Target, an HMA domain-containing protein from Pseudomonadota (possibly one domain of it): MATAAPADGSTYRLEVAGLACPFCAYGIEKRLNRIEGVERLETHIKEGAVVVAMKEGATLDEATAKRAVEEAGFTLNGFERESSGGSE

Starting binder, a nanobody: QVQLVESGGGLVQPGGSLRLSCAASGFTGSILAMSWVRQAPGEGFEWVSSIGQNGIILDGDSAKGRFTTSRDDAKNTLYLQMSNLQPEDTGVYYCATVYLTYDGLPFTSWGQGTQVTVSS

Predicted complex (target, then binder):
């Protein structure tokens, strides 16, 4: 069937209540980076969001993301896997 | 138990000045950063300024040129000196503090806020 897409990891957008200052993200970033398979984080303070890029073959489940956010003192308000341009 | 107590808010005329304080206590680990964040009625949070563990100050757009952030390390107290206040500065000003917990990972706590009202 279809040509295999390039092997990239999945990307997730976490909407975080109270992520309102640059230093406020430290605890979330430290905890997310400890999750197995996390490759890179992009923190968007003005949007209250963190984008998590996973390594090839790895995924992030919502419960794991929620735990990391809450253990840092925040609330996870949204969790969505972002489209990466998959093929049919 | 971690406690953050903001004070120094009040009613001031346009062009006026206020000095906010945030006294921090009860931390079991190092304080990594302290920040001022404000919320106008019916709006989301807006970052005002931060001071890091090494003393580096970062200012948000609303603070540049008008607000000065400082910290008294002996008292674990964060200050915000606000000048040339305008009605748009009206809101609740919160202290947010990032600190290490027992497991060595950072955690963020918020105070209850202090009201700043700028009106004629």
């Amino acid at each position: 069937m279809a040509t295999a897409a390039p092997a990239d990891g999945s990307t997730y957008r976490l909407e975080v209540a109270g992520l309102a200052c640059p230093f406020c993200a430290y605890g979330i970033e430290k905890r997310l980076n400890r999750i197995e398979g996390v490759e890179r984080l992009e923190t968007h303070i003005k949007e209250g969001a963190v984008v998590v890029a996973m390594k090839e073959g790895a995924t992030l489940d919502e419960a794991t993301a929620k735990r990391a956010v809450e253990e840092a003192g925040f609330t996870l308000n949204g969790f969505e896997r972002e489209s990466s341009g998959g093929s049919e | 138990q971690v406690q953050l107590v903001e004070s120094g808010g009040g009613l001031v005329q346009p062009g006026g000045s206020l000095r906010l304080s945030c006294a921090a206590s009860g931390f079991t680990g190092s304080i990594l950063a302290m920040s001022w964040v404000r919320q106008a009625p019916g709006e989301g949070f807006e970052w005002v300024s931060s001071i890091g563990q090494n003393g580096i100050i970062l200012d948000g757009d609303s603070a540049k040129g008008r607000f000065t952030t400082s910290r008294d390390d002996a008292k674990n107290t964060l200050y915000l000196q606000m000048s040339n206040l305008q009605p748009e500065d009206t809101g609740v000003y919160y202290c947010a503090t990032v600190y290490l917990t027992y497991d060595g990972l950072p955690f963020t706590s918020w105070g209850q806020g202090t009201q700043v009202t700028v009106s004629s």

The site spans the target's helical residues F23, C24, Y26, G27, K30, R31, R34 and E70 to A72, its strand residue A17, and its loop residues G18, A20 to P22, G73 and F74. At the start, all three binder CDRs meet target F23, CDR3 also covers R31, R34 and E71 to F74, and the framework rests on G18 and A20 to P22.

Numbering runs sequentially along each chain, without an antibody scheme. Each step alters the template, the best design so far. All structures and binding outcomes are computational estimates, and none has been measured.

## Step 1: G52S

Is the G52S version a better binder than the starting design?

Result: Yes, it is predicted to bind better, and it becomes the template. In CDR2, glycine only grazes target F23, whereas serine packs against it, probably filling a small gap beside the ring.

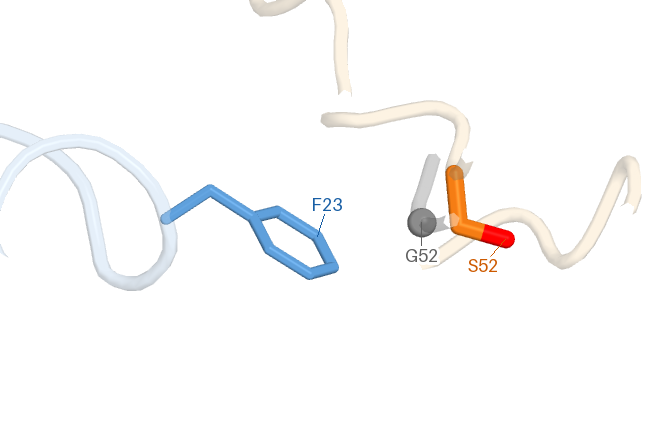
G52S beside target F23, with the old residue in gray, the new in orange and the target in blue. Throughout, dashed lines are the polar contacts of just the one model drawn; the text counts only contacts that most of the models share.

## Step 2: S52D, V98I, T108N

Should I expect S52D, V98I and T108N to boost binding?

Result: No, expect a steep decline, so the template stays. Binder D52 still meets target F23, while in CDR3, I98 adds target Y26 and N108 adds target C24. The contacts do not explain the loss, though a charge beside the aromatic ring may be costly.

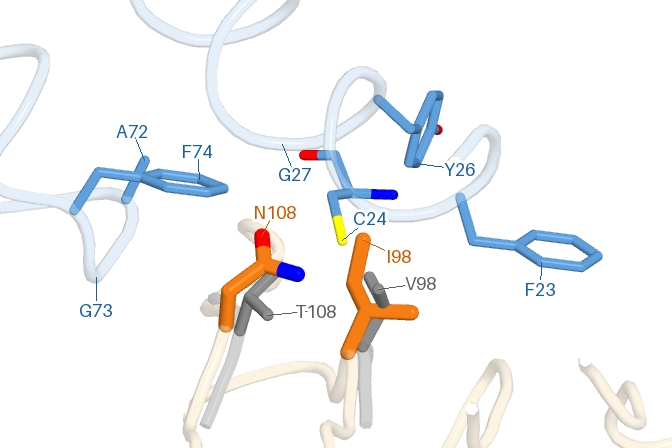
T108N and V98I with target F23, C24, Y26, A72 and F74.

## Step 3: L32Y, V98Q, T108R

Is the L32Y, V98Q, T108R variant a gain, a loss or neutral for binding?

Result: A large predicted loss. The old residues rest on target Y26, F23 and F74 respectively, but the variant cannot be placed reliably. Its larger side chains may crowd the interface.

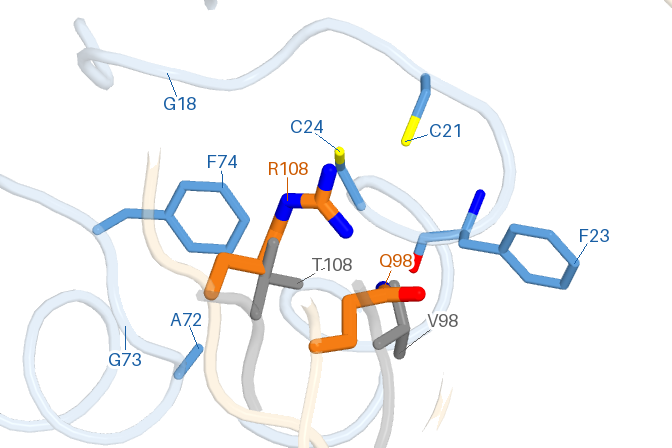
T108R and V98Q with target F23, C24, A72 and F74.

## Step 4: A33G, V98T, L105D

Do A33G, V98T and L105D make a better binder than the template?

Result: Yes, the model favors it, and all three changes carry forward. In CDR3, L105 lies against target R31 and R34; D105 keeps the R31 contact and forms salt bridges with K30 and R34. An acid plausibly suits this basic patch better than leucine.

Binder T98 adds a hydrogen bond to the backbone of target F23, while G33 nearly loses touch with that residue. The backbone of binder G104 also bonds to target K30, and binder W110 reaches target F74. No single change can take the credit.

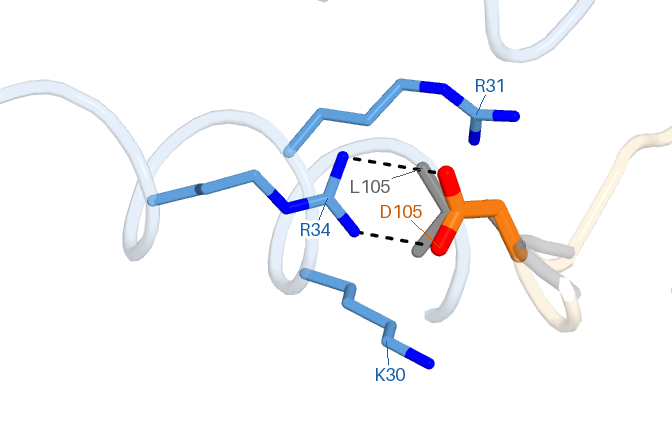
L105D with target K30, R31 and R34.

## Step 5: M34D

Should I expect M34D to strengthen binding?

Result: Yes, a boost is predicted, and D34 joins the template. In CDR1, methionine has no steady target contact, and aspartate only brushes target F23. Binder W110 gains target C24, while binder T98 loses its hydrogen bond. The benefit may be indirect, perhaps through the shape of the loop.

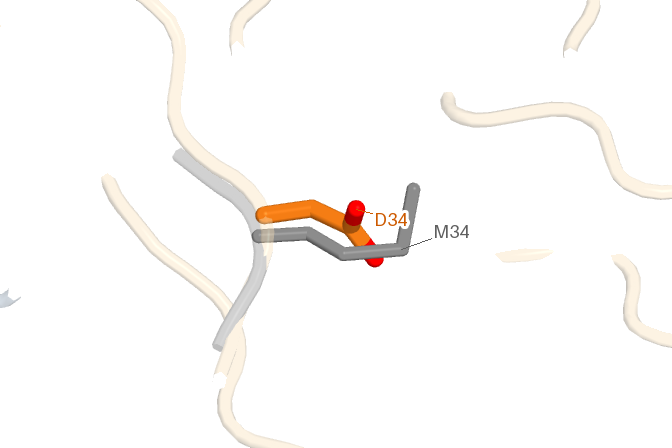
M34D, with no target residue near enough to draw.

## Step 6: P106S

Does P106S count as a gain, a loss or neutral?

Result: A large computed loss. The CDR3 proline nestles against target Y26, G27 and K30. Serine keeps Y26 and the backbone bond to R31, and hydrogen-bonds to the G27 backbone, but gives up the other packing. Even a new salt bridge from binder D105 to target R31 does not compensate, suggesting that proline's shape and rigidity matter.

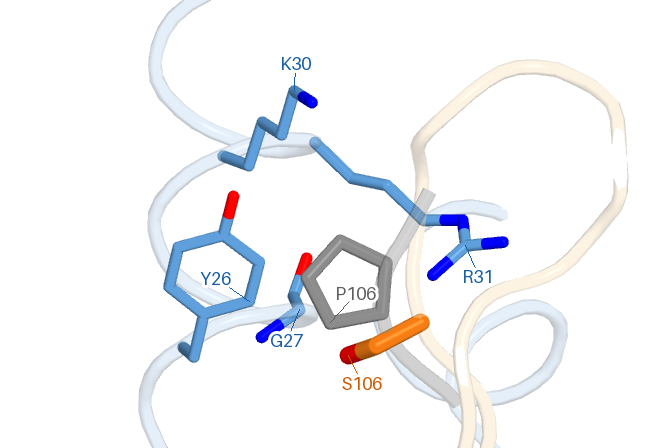
P106S with target Y26, G27, K30 and R31.

## Step 7: S50A, I51L, P106M

Is the version with S50A, I51L and P106M a better binder?

Result: No, it is predicted to be far poorer. In the template's CDR2, S50 contacts target F23 and I51 skims it. The variant has no dependable bound arrangement. Losing P106 is a plausible cause given step 6, but the other changes may contribute.

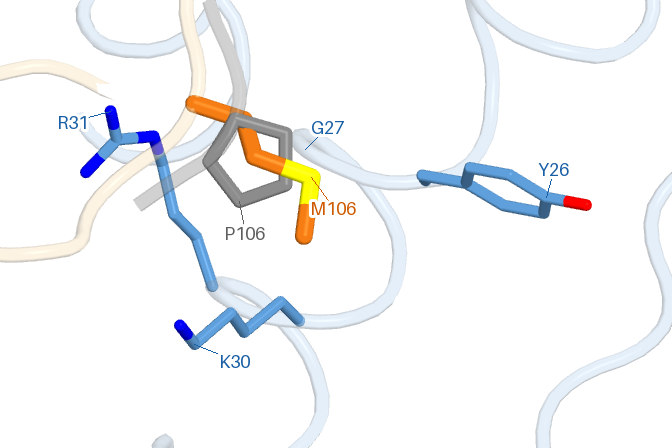
P106M with target Y26, G27, K30 and R31.

## Step 8: L32T

Is L32T likely to boost binding?

Result: No, expect a decline. In CDR1, leucine lies against target Y26, and threonine touches both Y26 and F23. Despite the extra neighbor, the shorter, more polar side chain may cover this aromatic surface less well.

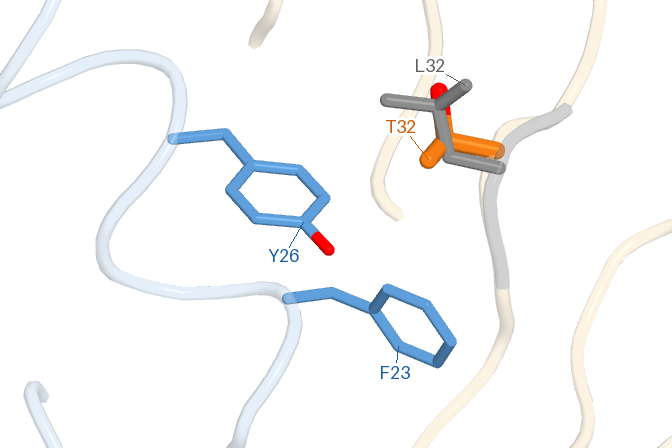
L32T with target F23 and Y26.

## Step 9: G33E

How should G33E be labelled: gain, loss or neutral?

Result: A predicted loss. Where glycine scarcely reaches target F23, glutamate packs against it and hydrogen-bonds to its backbone. However, binder S50 and T98 lose F23, and binder W110 loses target C24. The new side chain seems to displace its neighbors, at a cost that an added salt bridge from binder D105 to target R31 does not repay.

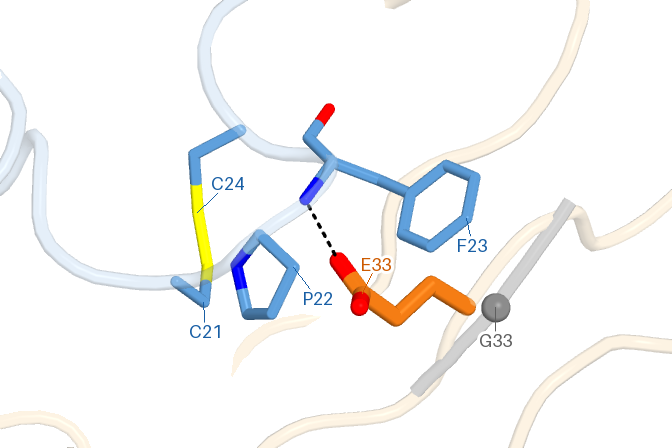
G33E with target C21, P22, F23 and C24.

## Step 10: D105V

Does the D105V version bind better than the template?

Result: No, it is modelled as much poorer. Valine still touches target K30 and R31 but cannot form the salt bridges to K30 and R34. Because this change comes alone, it is good evidence that the negative charge matters.

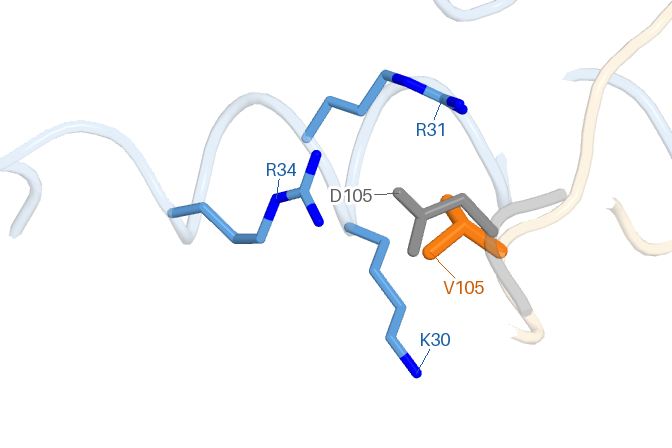
D105V with target K30, R31 and R34.

## Step 11: S35N, S50G, D105G

Should I expect a boost from S35N, S50G and D105G?

Result: No, expect a sharp decline. Binder N35 keeps target C21, but G50 almost lets go of target F23, and G105 trades the salt bridges for a backbone bond to target C24. The binder shifts, with framework F45 losing target A17 and G18, and W47 losing target A20. Removing the charged anchor may contribute to that movement.

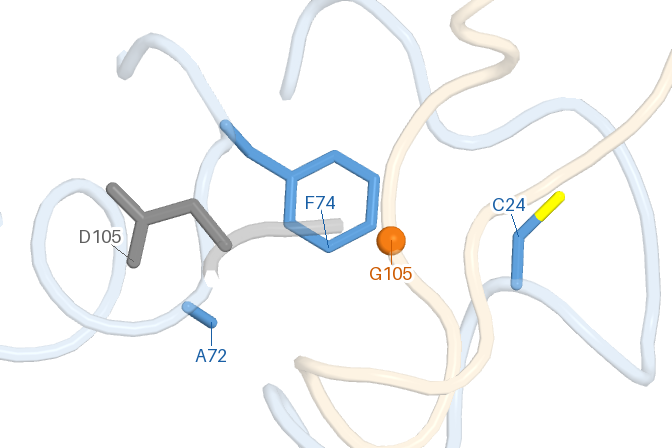
D105G with target C24, A72 and F74, the old binder overlaid on the new pose.

## Step 12: P106Q, F107I, T108V

Are P106Q, F107I and T108V together a gain, a loss or neutral?

Result: A heavy predicted loss. In the template, this CDR3 stretch spans the target from the Y26 helix to E71 through F74. With it replaced, no trustworthy placement emerges, so the damage cannot be traced to particular contacts.

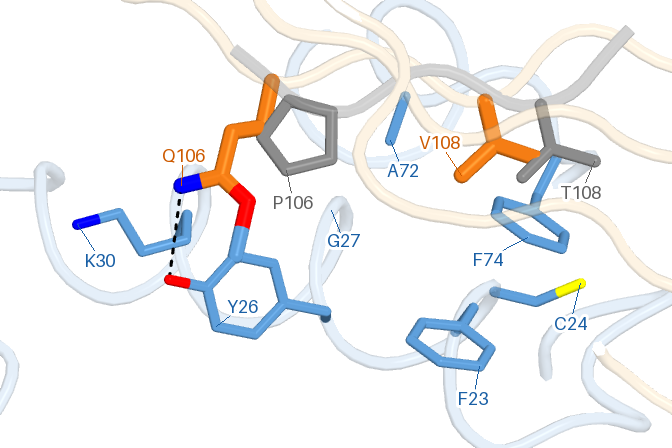
P106Q and T108V with target Y26, G27, K30, A72 and F74.

## Step 13: G33A, D34M, T98V

Does restoring starting residues through G33A, D34M and T98V give a better binder?

Result: No, predicted binding is far weaker. Binder A33 and V98 both contact target F23, and M34 has no steady partner. Binder W110 loses target C24 and its hydrogen bond to the G73 backbone. Binder D105 is still present, so it is not enough by itself to sustain the template's standing.

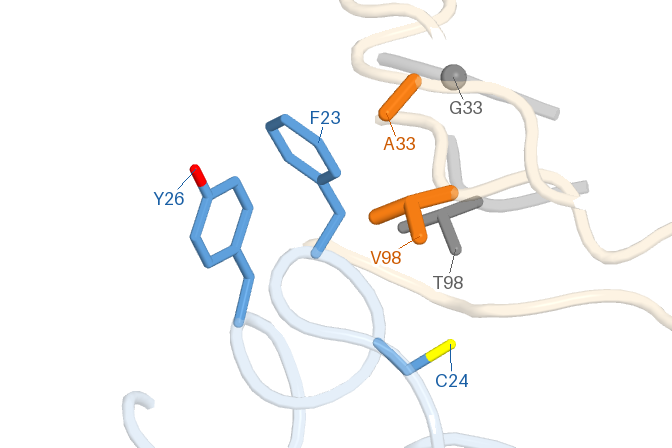
T98V and G33A with target F23, C24 and Y26.

## Step 14: G33S

Should I expect G33S to improve binding?

Result: No, a decline is predicted. Serine meets target F23 more fully than glycine does, and binder L58 reaches it too, but binder T98 loses its packing there. Even a small side chain may compete for this space.

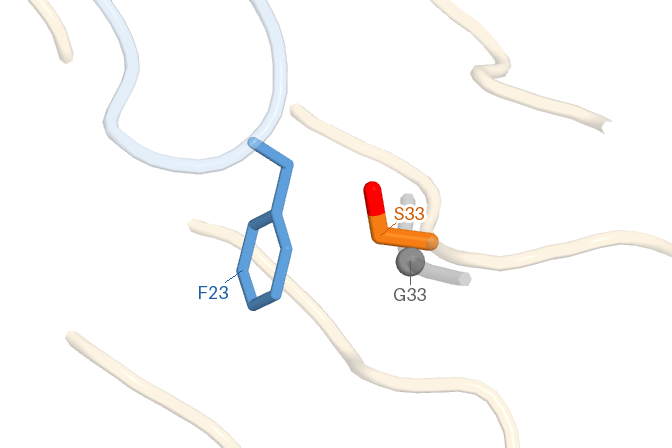
G33S beside target F23.

## Step 15: G33N

Is G33N a gain, a loss or neutral?

Result: A large modelled loss. Asparagine and binder L58 gain packing against target F23, while binder T98 loses it and W110 loses target C24. Glutamate, serine and asparagine all disturb T98, suggesting that glycine leaves useful room, although the penalty does not simply follow size.

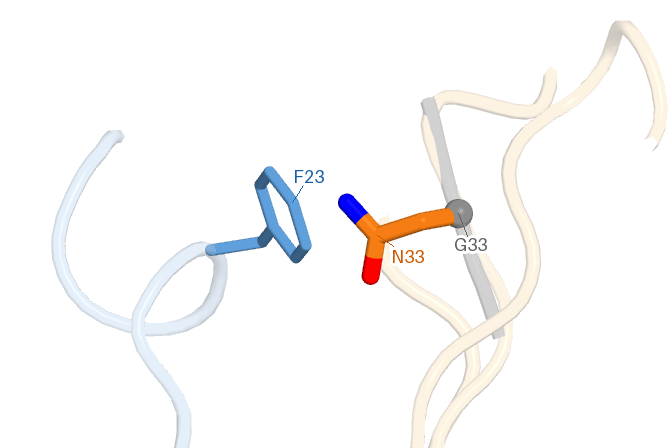
G33N beside target F23.

## Step 16: S35D, F107V, T108I

Is the S35D, F107V, T108I version a better binder than the template?

Result: No, it is predicted to be much poorer. Binder F107 covers target E71, A72 and G73, whereas valine makes only glancing contacts. Binder D35 adds target F23, and I108 adds target C24 and G73. Lost aromatic coverage or a poorly placed charge could be responsible, but neither is tested alone.

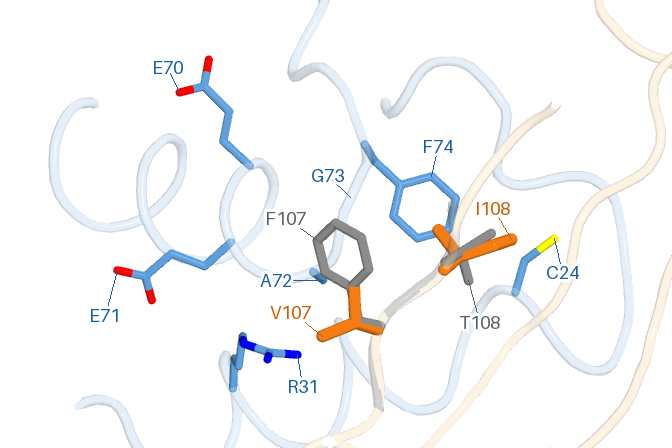
T108I and F107V with target C24, R31 and E70 to F74.

## Which design comes out best?

The template from step 5 carries A33G, M34D, G52S, V98T and L105D. It is predicted to bind far better than the start, with a confidently modelled interface.

Its sequence: QVQLVESGGGLVQPGGSLRLSCAASGFTGSILGDSWVRQAPGEGFEWVSSISQNGIILDGDSAKGRFTTSRDDAKNTLYLQMSNLQPEDTGVYYCATTYLTYDGDPFTSWGQGTQVTVSS

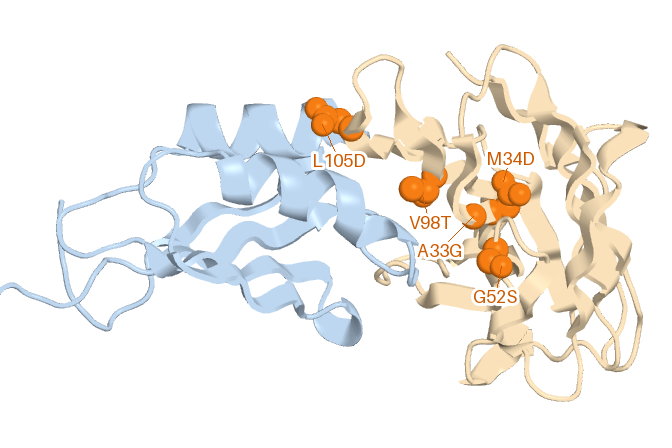
The final complex, with the target in pale blue, the binder in pale orange and side chains that differ from the start as orange spheres.

## What does this target want from a binder?

The predictions favor a CDR3 with aspartate at 105, facing target K30 and R34, and proline at 106 against the Y26 helix. Aromatic F107 and T108, whose backbone pairs with target A72, extend that surface, though they are only changed in groups. Framework aromatics F45, W47 and W110, themselves untested, cover the target around A17 to C24.

Around target F23, the predictions favor small binder residues: glycine at 33, serine at 50 and 52, and threonine at 98. They also prefer leucine at 32 against target Y26, and aspartate at 34 despite its minimal contact.

They disfavor removing the charge at 105, replacing the proline, or adding a side chain at 33. Extra contacts alone are a poor guide, since several variants gain them and still fall in predicted binding.